Interviewer: The target is a Streptomyces DNA primase/polymerase bifunctional N-terminal domain-containing protein, or possibly one domain of it.

Target sequence: MTDMNEPWTAPPGDGTAVVPIGDVWDVVEAPAETAAWVRQLRRVEAPAIVDPRQGRAWWLIPRGSANPTAWLWHQLQPTVVVRTSGSLIVPHAARSDGLRWVKPHPWGGTYLAQPERLAAVLTLLRSATAARRASVSPFYARGDTDAGPG

Starting minibinder sequence: SELVDAIAEQLETLTKEQMKEIFDILFSDDDVNAYGKNPSDKEFVKERKKKFDDLIDAGASQQEMRAALLEFYTEDLRRANQ

Designer: All structures and binding changes here come from computation, and none has been observed experimentally.

Interviewer: With the starting binder as the reference, what does E2G do?

Designer: Predicted binding is essentially unchanged. E2, in the binder's first helix, only grazes target W37 and R132, so little seems lost when glycine makes no lasting contact. The reference stays.

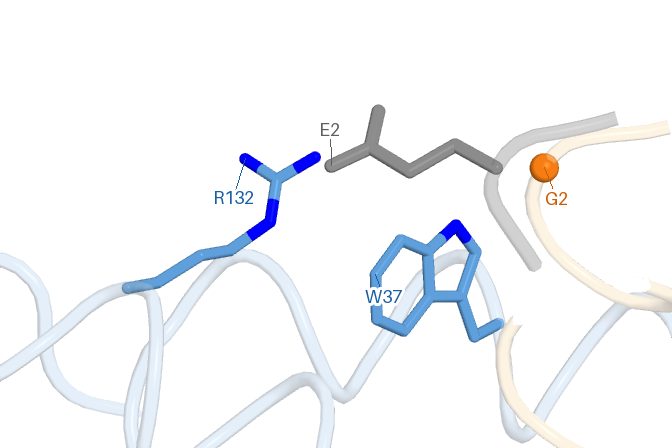
E2G near target W37 and R132, with the old side chain gray, the new one orange and target residues blue. Each close-up shows one of several predicted models, with close polar atoms joined by dashes; the text counts only contacts that most of the models share.

Interviewer: What about Q18E+I22G, in helix 2?

Designer: Predicted binding is weaker, and both are dropped. Binder Q18 rests against target W71, while I22 nestles among target W71, A120, T123 and L124. Neither replacement keeps those contacts. Removing isoleucine probably leaves a hydrophobic patch uncovered, though the glutamate may also contribute.

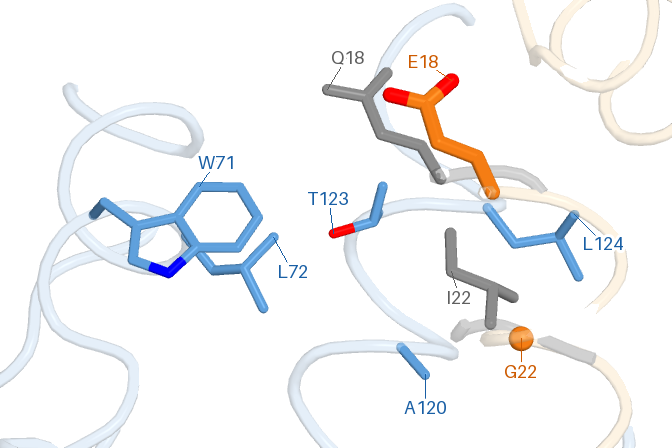
Q18E+I22G with target W71, L72, A120, T123 and L124.

Interviewer: And L26E, in the same helix?

Designer: It makes predicted binding far weaker and is discarded. Binder L26 lies against target R43, R117, A120 and V121, and its backbone hydrogen-bonds to R43. Glutamate holds none of this, and the binder shifts position. Despite the arginines, this spot appears to need a nonpolar side chain.

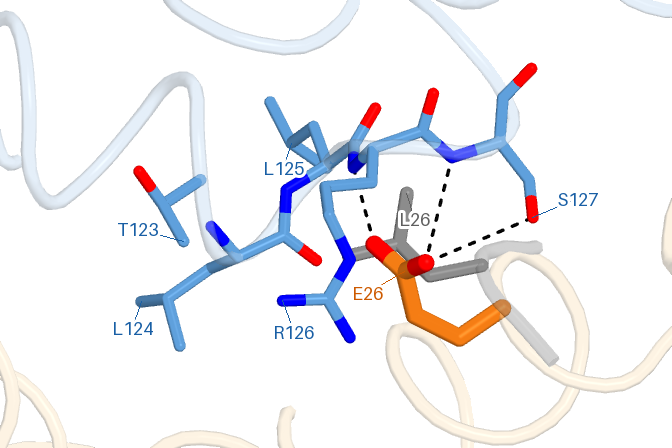
L26E, with the old binder overlaid on the new pose, and target T123, L124, L125, R126 and S127.

Interviewer: How does A34E fare in helix 3?

Designer: Predicted binding holds level, so alanine stays. It only brushes target R42 and R43, and glutamate ends up near the like charge of target E45 without pairing with either arginine.

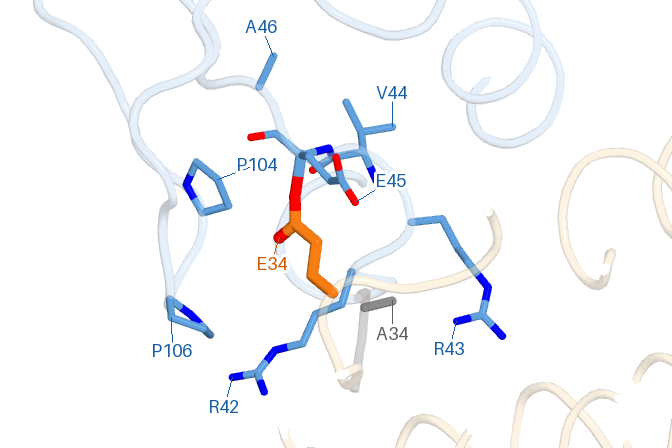
A34E with target R42, R43, V44, E45, A46, P104 and P106.

Interviewer: What happens with V32D+L77Q?

Designer: There is no clear change in predicted binding, and neither is kept. Binder position 32 goes from no stable contact to skimming target E45. In helix 5, glutamine loosens L77's contact with target Q40 and L41, suggesting that this leucine is dispensable.

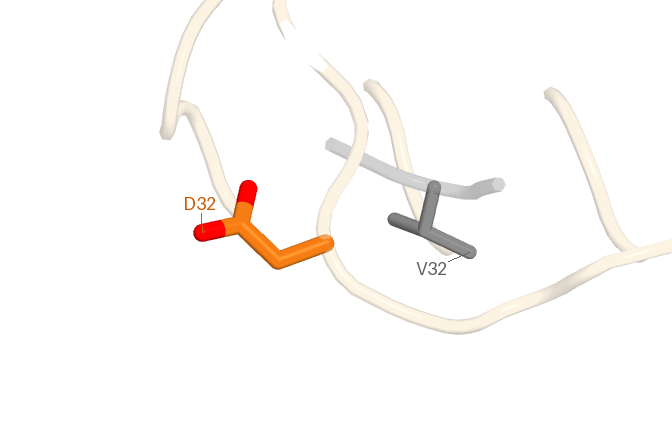
V32D, with the old binder overlaid on the new pose and no target residue close enough to show.

Interviewer: What does Q10R do in helix 1?

Designer: Predicted binding is about the same, so glutamine remains. Both side chains lie along target T123, L124 and R126. Arginine trades hydrogen bonds with target S127 for bonds to target Q75 and the T123 backbone, but puts positive charge near R126. These effects may cancel.

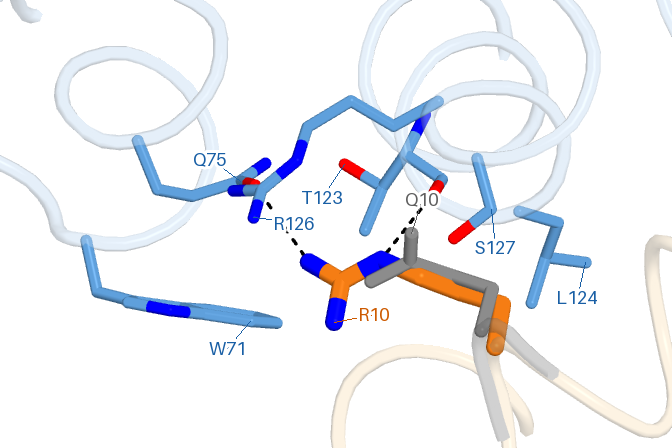
Q10R with target W71, Q75, T123, L124, R126 and S127.

Interviewer: And E2D+N81R, near the binder's two ends?

Designer: They leave predicted binding where it was and are not adopted. Aspartate loses E2's faint contacts, and arginine, like N81, only just reaches target Q40. Binder L3 and I7 gain contact with target L41, without evident benefit.

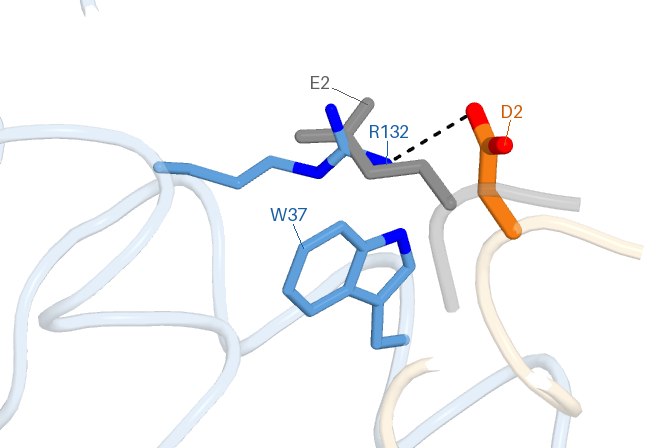
E2D with target W37 and R132.

Interviewer: How about L3F+L11F in helix 1?

Designer: The pair weakens predicted binding and is dropped. Binder L3 contacts target W37, and phenylalanine also reaches A128 and R132. F11 presses more closely on target L124 than leucine does. However, binder E9 loses target S127, and Q10 loses target T123 and L124. The added bulk may displace the helix, though neither ring can be blamed individually.

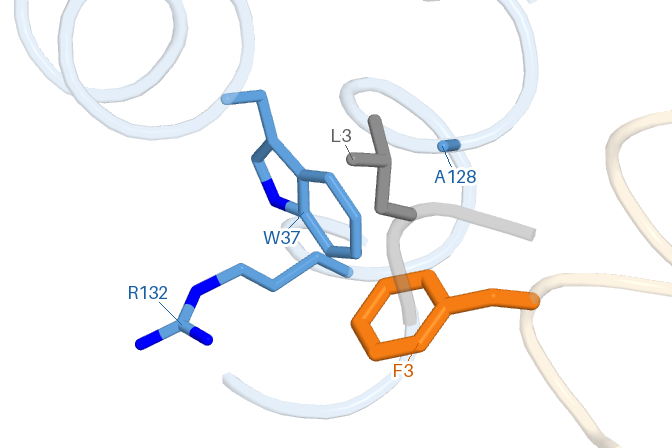
L3F, with the old binder overlaid on the new pose, and target W37, A128 and R132.

Interviewer: What comes of L3A+R48M?

Designer: Predicted binding is stronger, and this design becomes the reference. Binder A3 settles against target Q40 and L41, whereas leucine meets W37. In helix 4, methionine makes no stable target contact but removes a positive charge near target R43. A closer fit and reduced repulsion are both plausible, and the design cannot separate them.

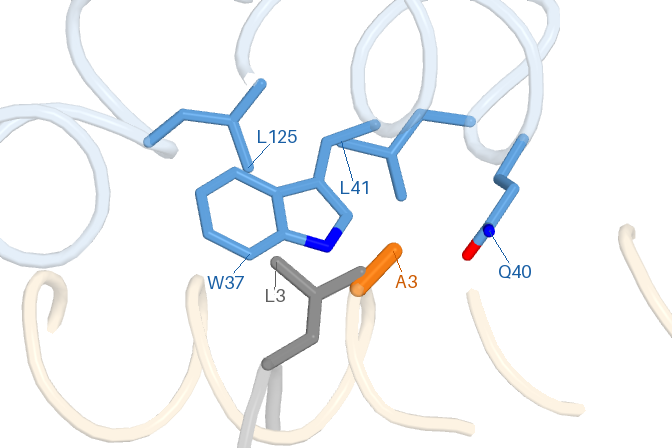
L3A with target W37, Q40, L41 and L125.

Interviewer: From that reference, what does E21V+A80D do?

Designer: Predicted binding weakens, so neither is kept. In helix 2, valine still touches target W71 but loses E21's hydrogen bond to it. In helix 5, aspartate has less contact with target R42 than alanine does. Binder L26 also loses target R117 and V121. Either mutation could be responsible.

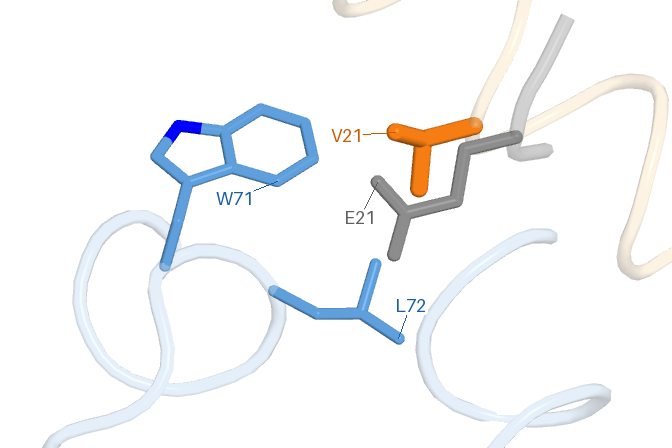
E21V with target W71 and L72.

Interviewer: And L11F+Q18D?

Designer: That design is predicted to bind far more weakly and is discarded. Binder L11 sits against target L124 in this reference, and phenylalanine loses that contact. Aspartate hardly reaches target W71, where Q18 rests. Both L11F and an acid at position 18 have appeared in weaker designs before, but always with another mutation, so each remains only a suspect.

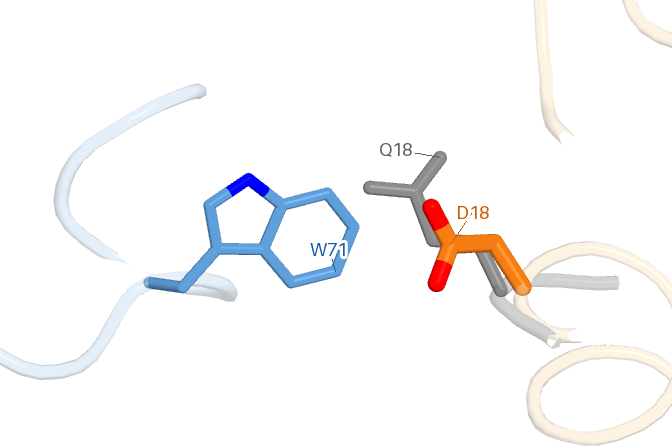
Q18D with target W71.

Interviewer: What about E21K+A34M?

Designer: Weaker binding is predicted, and the reference stands. Lysine stays against target W71 without the hydrogen bond, while methionine, like alanine, merely skims target E45. Binder L26 loses target R117. The charge reversal may matter, but the contacts do not settle the cause.

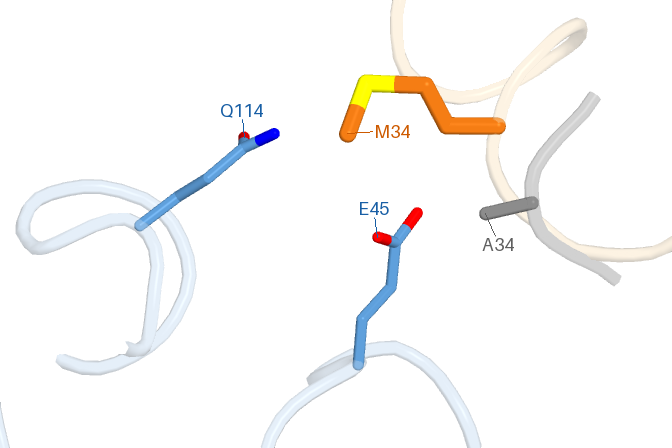
A34M with target E45 and Q114.

Interviewer: How does Q10W fare?

Designer: Predicted binding is much weaker, so glutamine stays. Tryptophan touches target T123, R126 and S127, but gives up the L124 contact and the hydrogen bond to the S127 backbone. Binder I22 and L26 also lose contacts. The rigid ring probably disturbs the fit where flexible, polar glutamine and arginine can adapt.

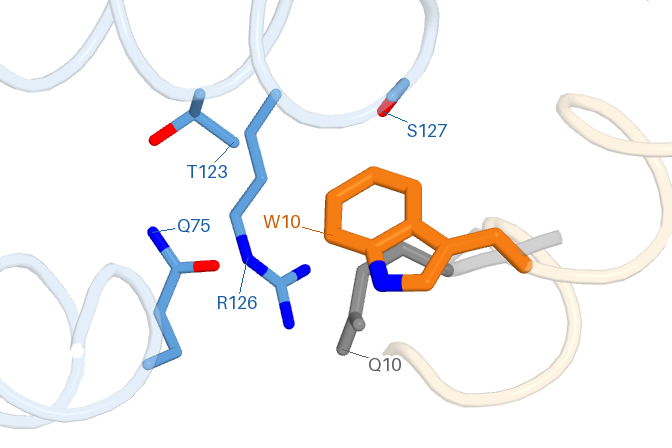
Q10W, with the old binder overlaid on the new pose, and target Q75, T123, R126 and S127.

Interviewer: What does L26F+D76E give?

Designer: It gives weaker predicted binding and is not kept. Binder F26 retains target A120 and V121, loses R117, and gains L124 and R43, including a backbone hydrogen bond to the latter. In helix 5, glutamate loses D76's salt bridges to target R42 and R43. Either the larger ring or those bridges going unreplaced could explain the decline.

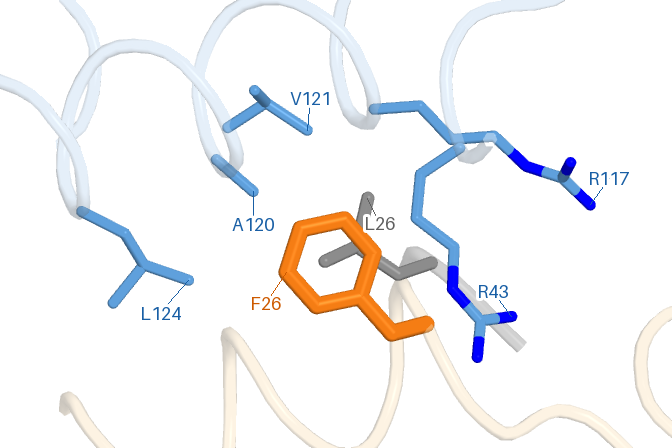
L26F with target R43, R117, A120, V121 and L124.

Interviewer: And Q10R+L77F?

Designer: Predicted binding shows no real change, and the reference is retained. Binder R10 again hydrogen-bonds to target Q75 and the T123 backbone, close to the positive R126. Phenylalanine loses L77's contacts with target L41 and R42, another hint that they contribute little.

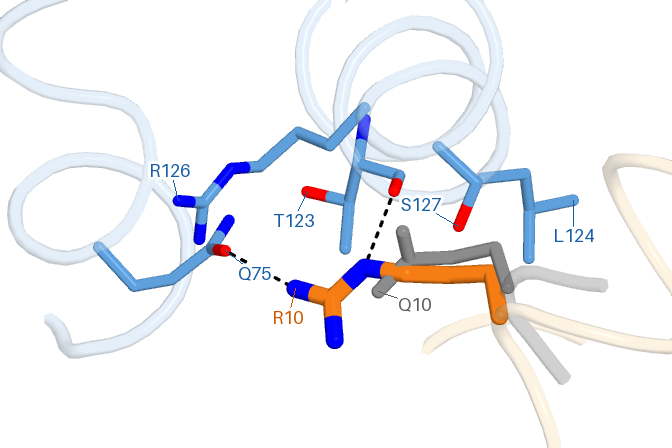
Q10R with target Q75, T123, L124, R126 and S127.

Interviewer: What happens with E2L?

Designer: Predicted binding stays level, so it is not adopted. Leucine, like glutamate, only grazes target W37, apparently too lightly for its hydrophobicity to help.

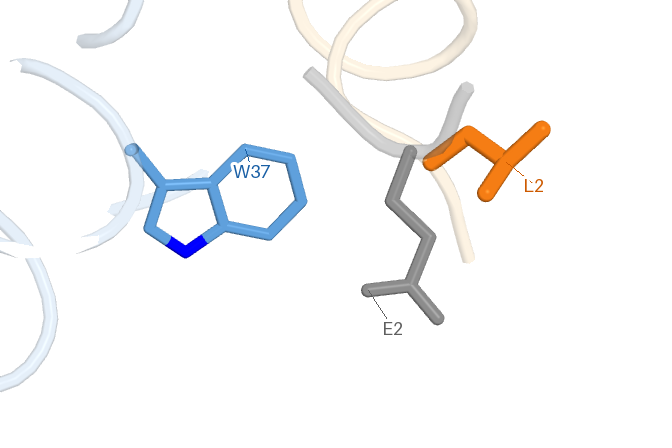
E2L with target W37.

Interviewer: How about E2Q+E21M?

Designer: The pair has no clear effect on predicted binding and is not kept. Binder position 2 remains marginal. Methionine lies against target W71 without E21's hydrogen bond, so that bond seems inessential. A long, uncharged side chain may substitute better than valine or lysine, although each comes with a different second mutation.

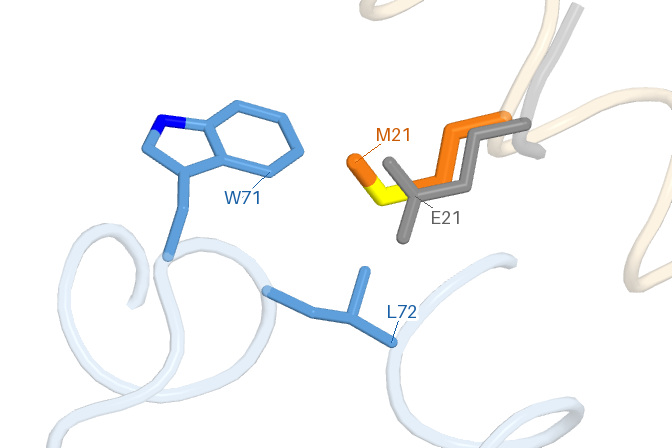
E21M with target W71 and L72.

Interviewer: And D53E+Y73L?

Designer: Predicted binding is similar, and the reference stays. Binder position 53, in helix 4, makes no stable target contact either way. In helix 5, leucine keeps Y73's contact with target L124 but loses L41. A new salt bridge from binder D41 to target R42 may offset that loss.

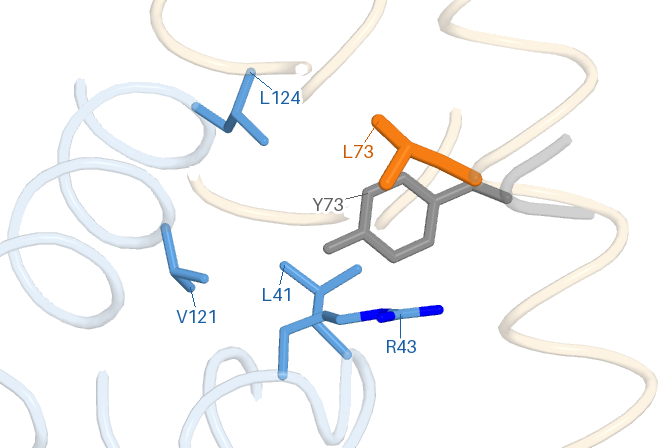
Y73L with target L41, R43, V121 and L124.

Interviewer: What does D76Y do?

Designer: It strengthens predicted binding and becomes the reference. Tyrosine gives up the salt bridges to target R42 and R43, but lies against R43 and hydrogen-bonds to it. Binder N81 and the A80 backbone gain hydrogen bonds to target R42. Both arginines thus stay engaged, and the ring's broad contact probably helps outweigh the lost charge pairing.

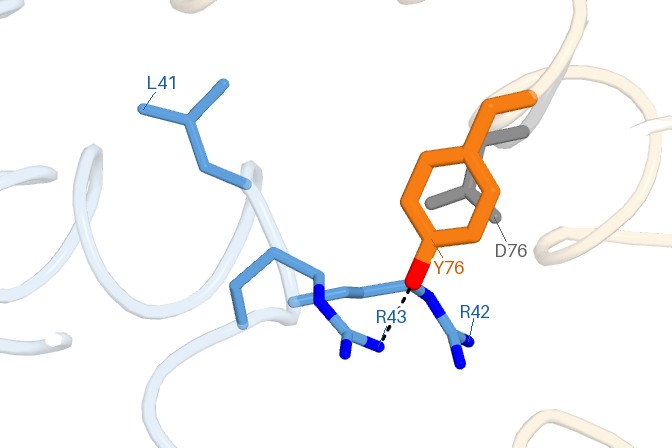
D76Y with target L41, R42 and R43.

Interviewer: Which design is best overall?

Designer: The one carrying L3A+R48M+D76Y. Its predicted binding is far stronger than the starting binder's, and its interface is modelled with confidence.

Final sequence: SEAVDAIAEQLETLTKEQMKEIFDILFSDDDVNAYGKNPSDKEFVKEMKKKFDDLIDAGASQQEMRAALLEFYTEYLRRANQ

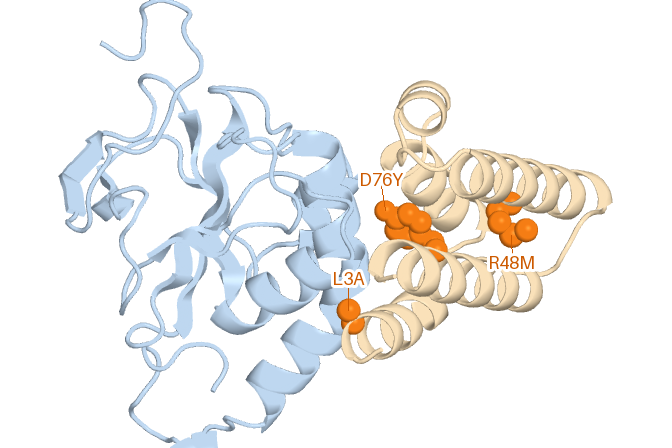
The final complex, with the target pale blue, the binder pale orange and side chains that differ from the start as orange spheres.

Interviewer: What does this target want from a binder?

Designer: The predictions favor a hydrophobic center, with binder I22 and L26 covering target A120, V121 and L124, supported by I7, L11 and I25. Around it, they favor a flexible hydrogen-bonding side chain at binder position 10, and Q18 with glutamate or methionine at 21 against target W71.

Target R42, R43 and R117 form a positive edge, met by binder D31, Y76, A80 and N81. Tyrosine is preferred to aspartate at 76. A small residue at binder position 3 and a neutral one at 48 are favored as a pair, while positions 2 and 77 tolerate variety.

The clearest things to avoid are glutamate at binder position 26 and tryptophan at 10. Glycine at 22, acids at 18 and phenylalanine at 3, 11 or 26 also look unfavorable, though that evidence comes only from paired mutations.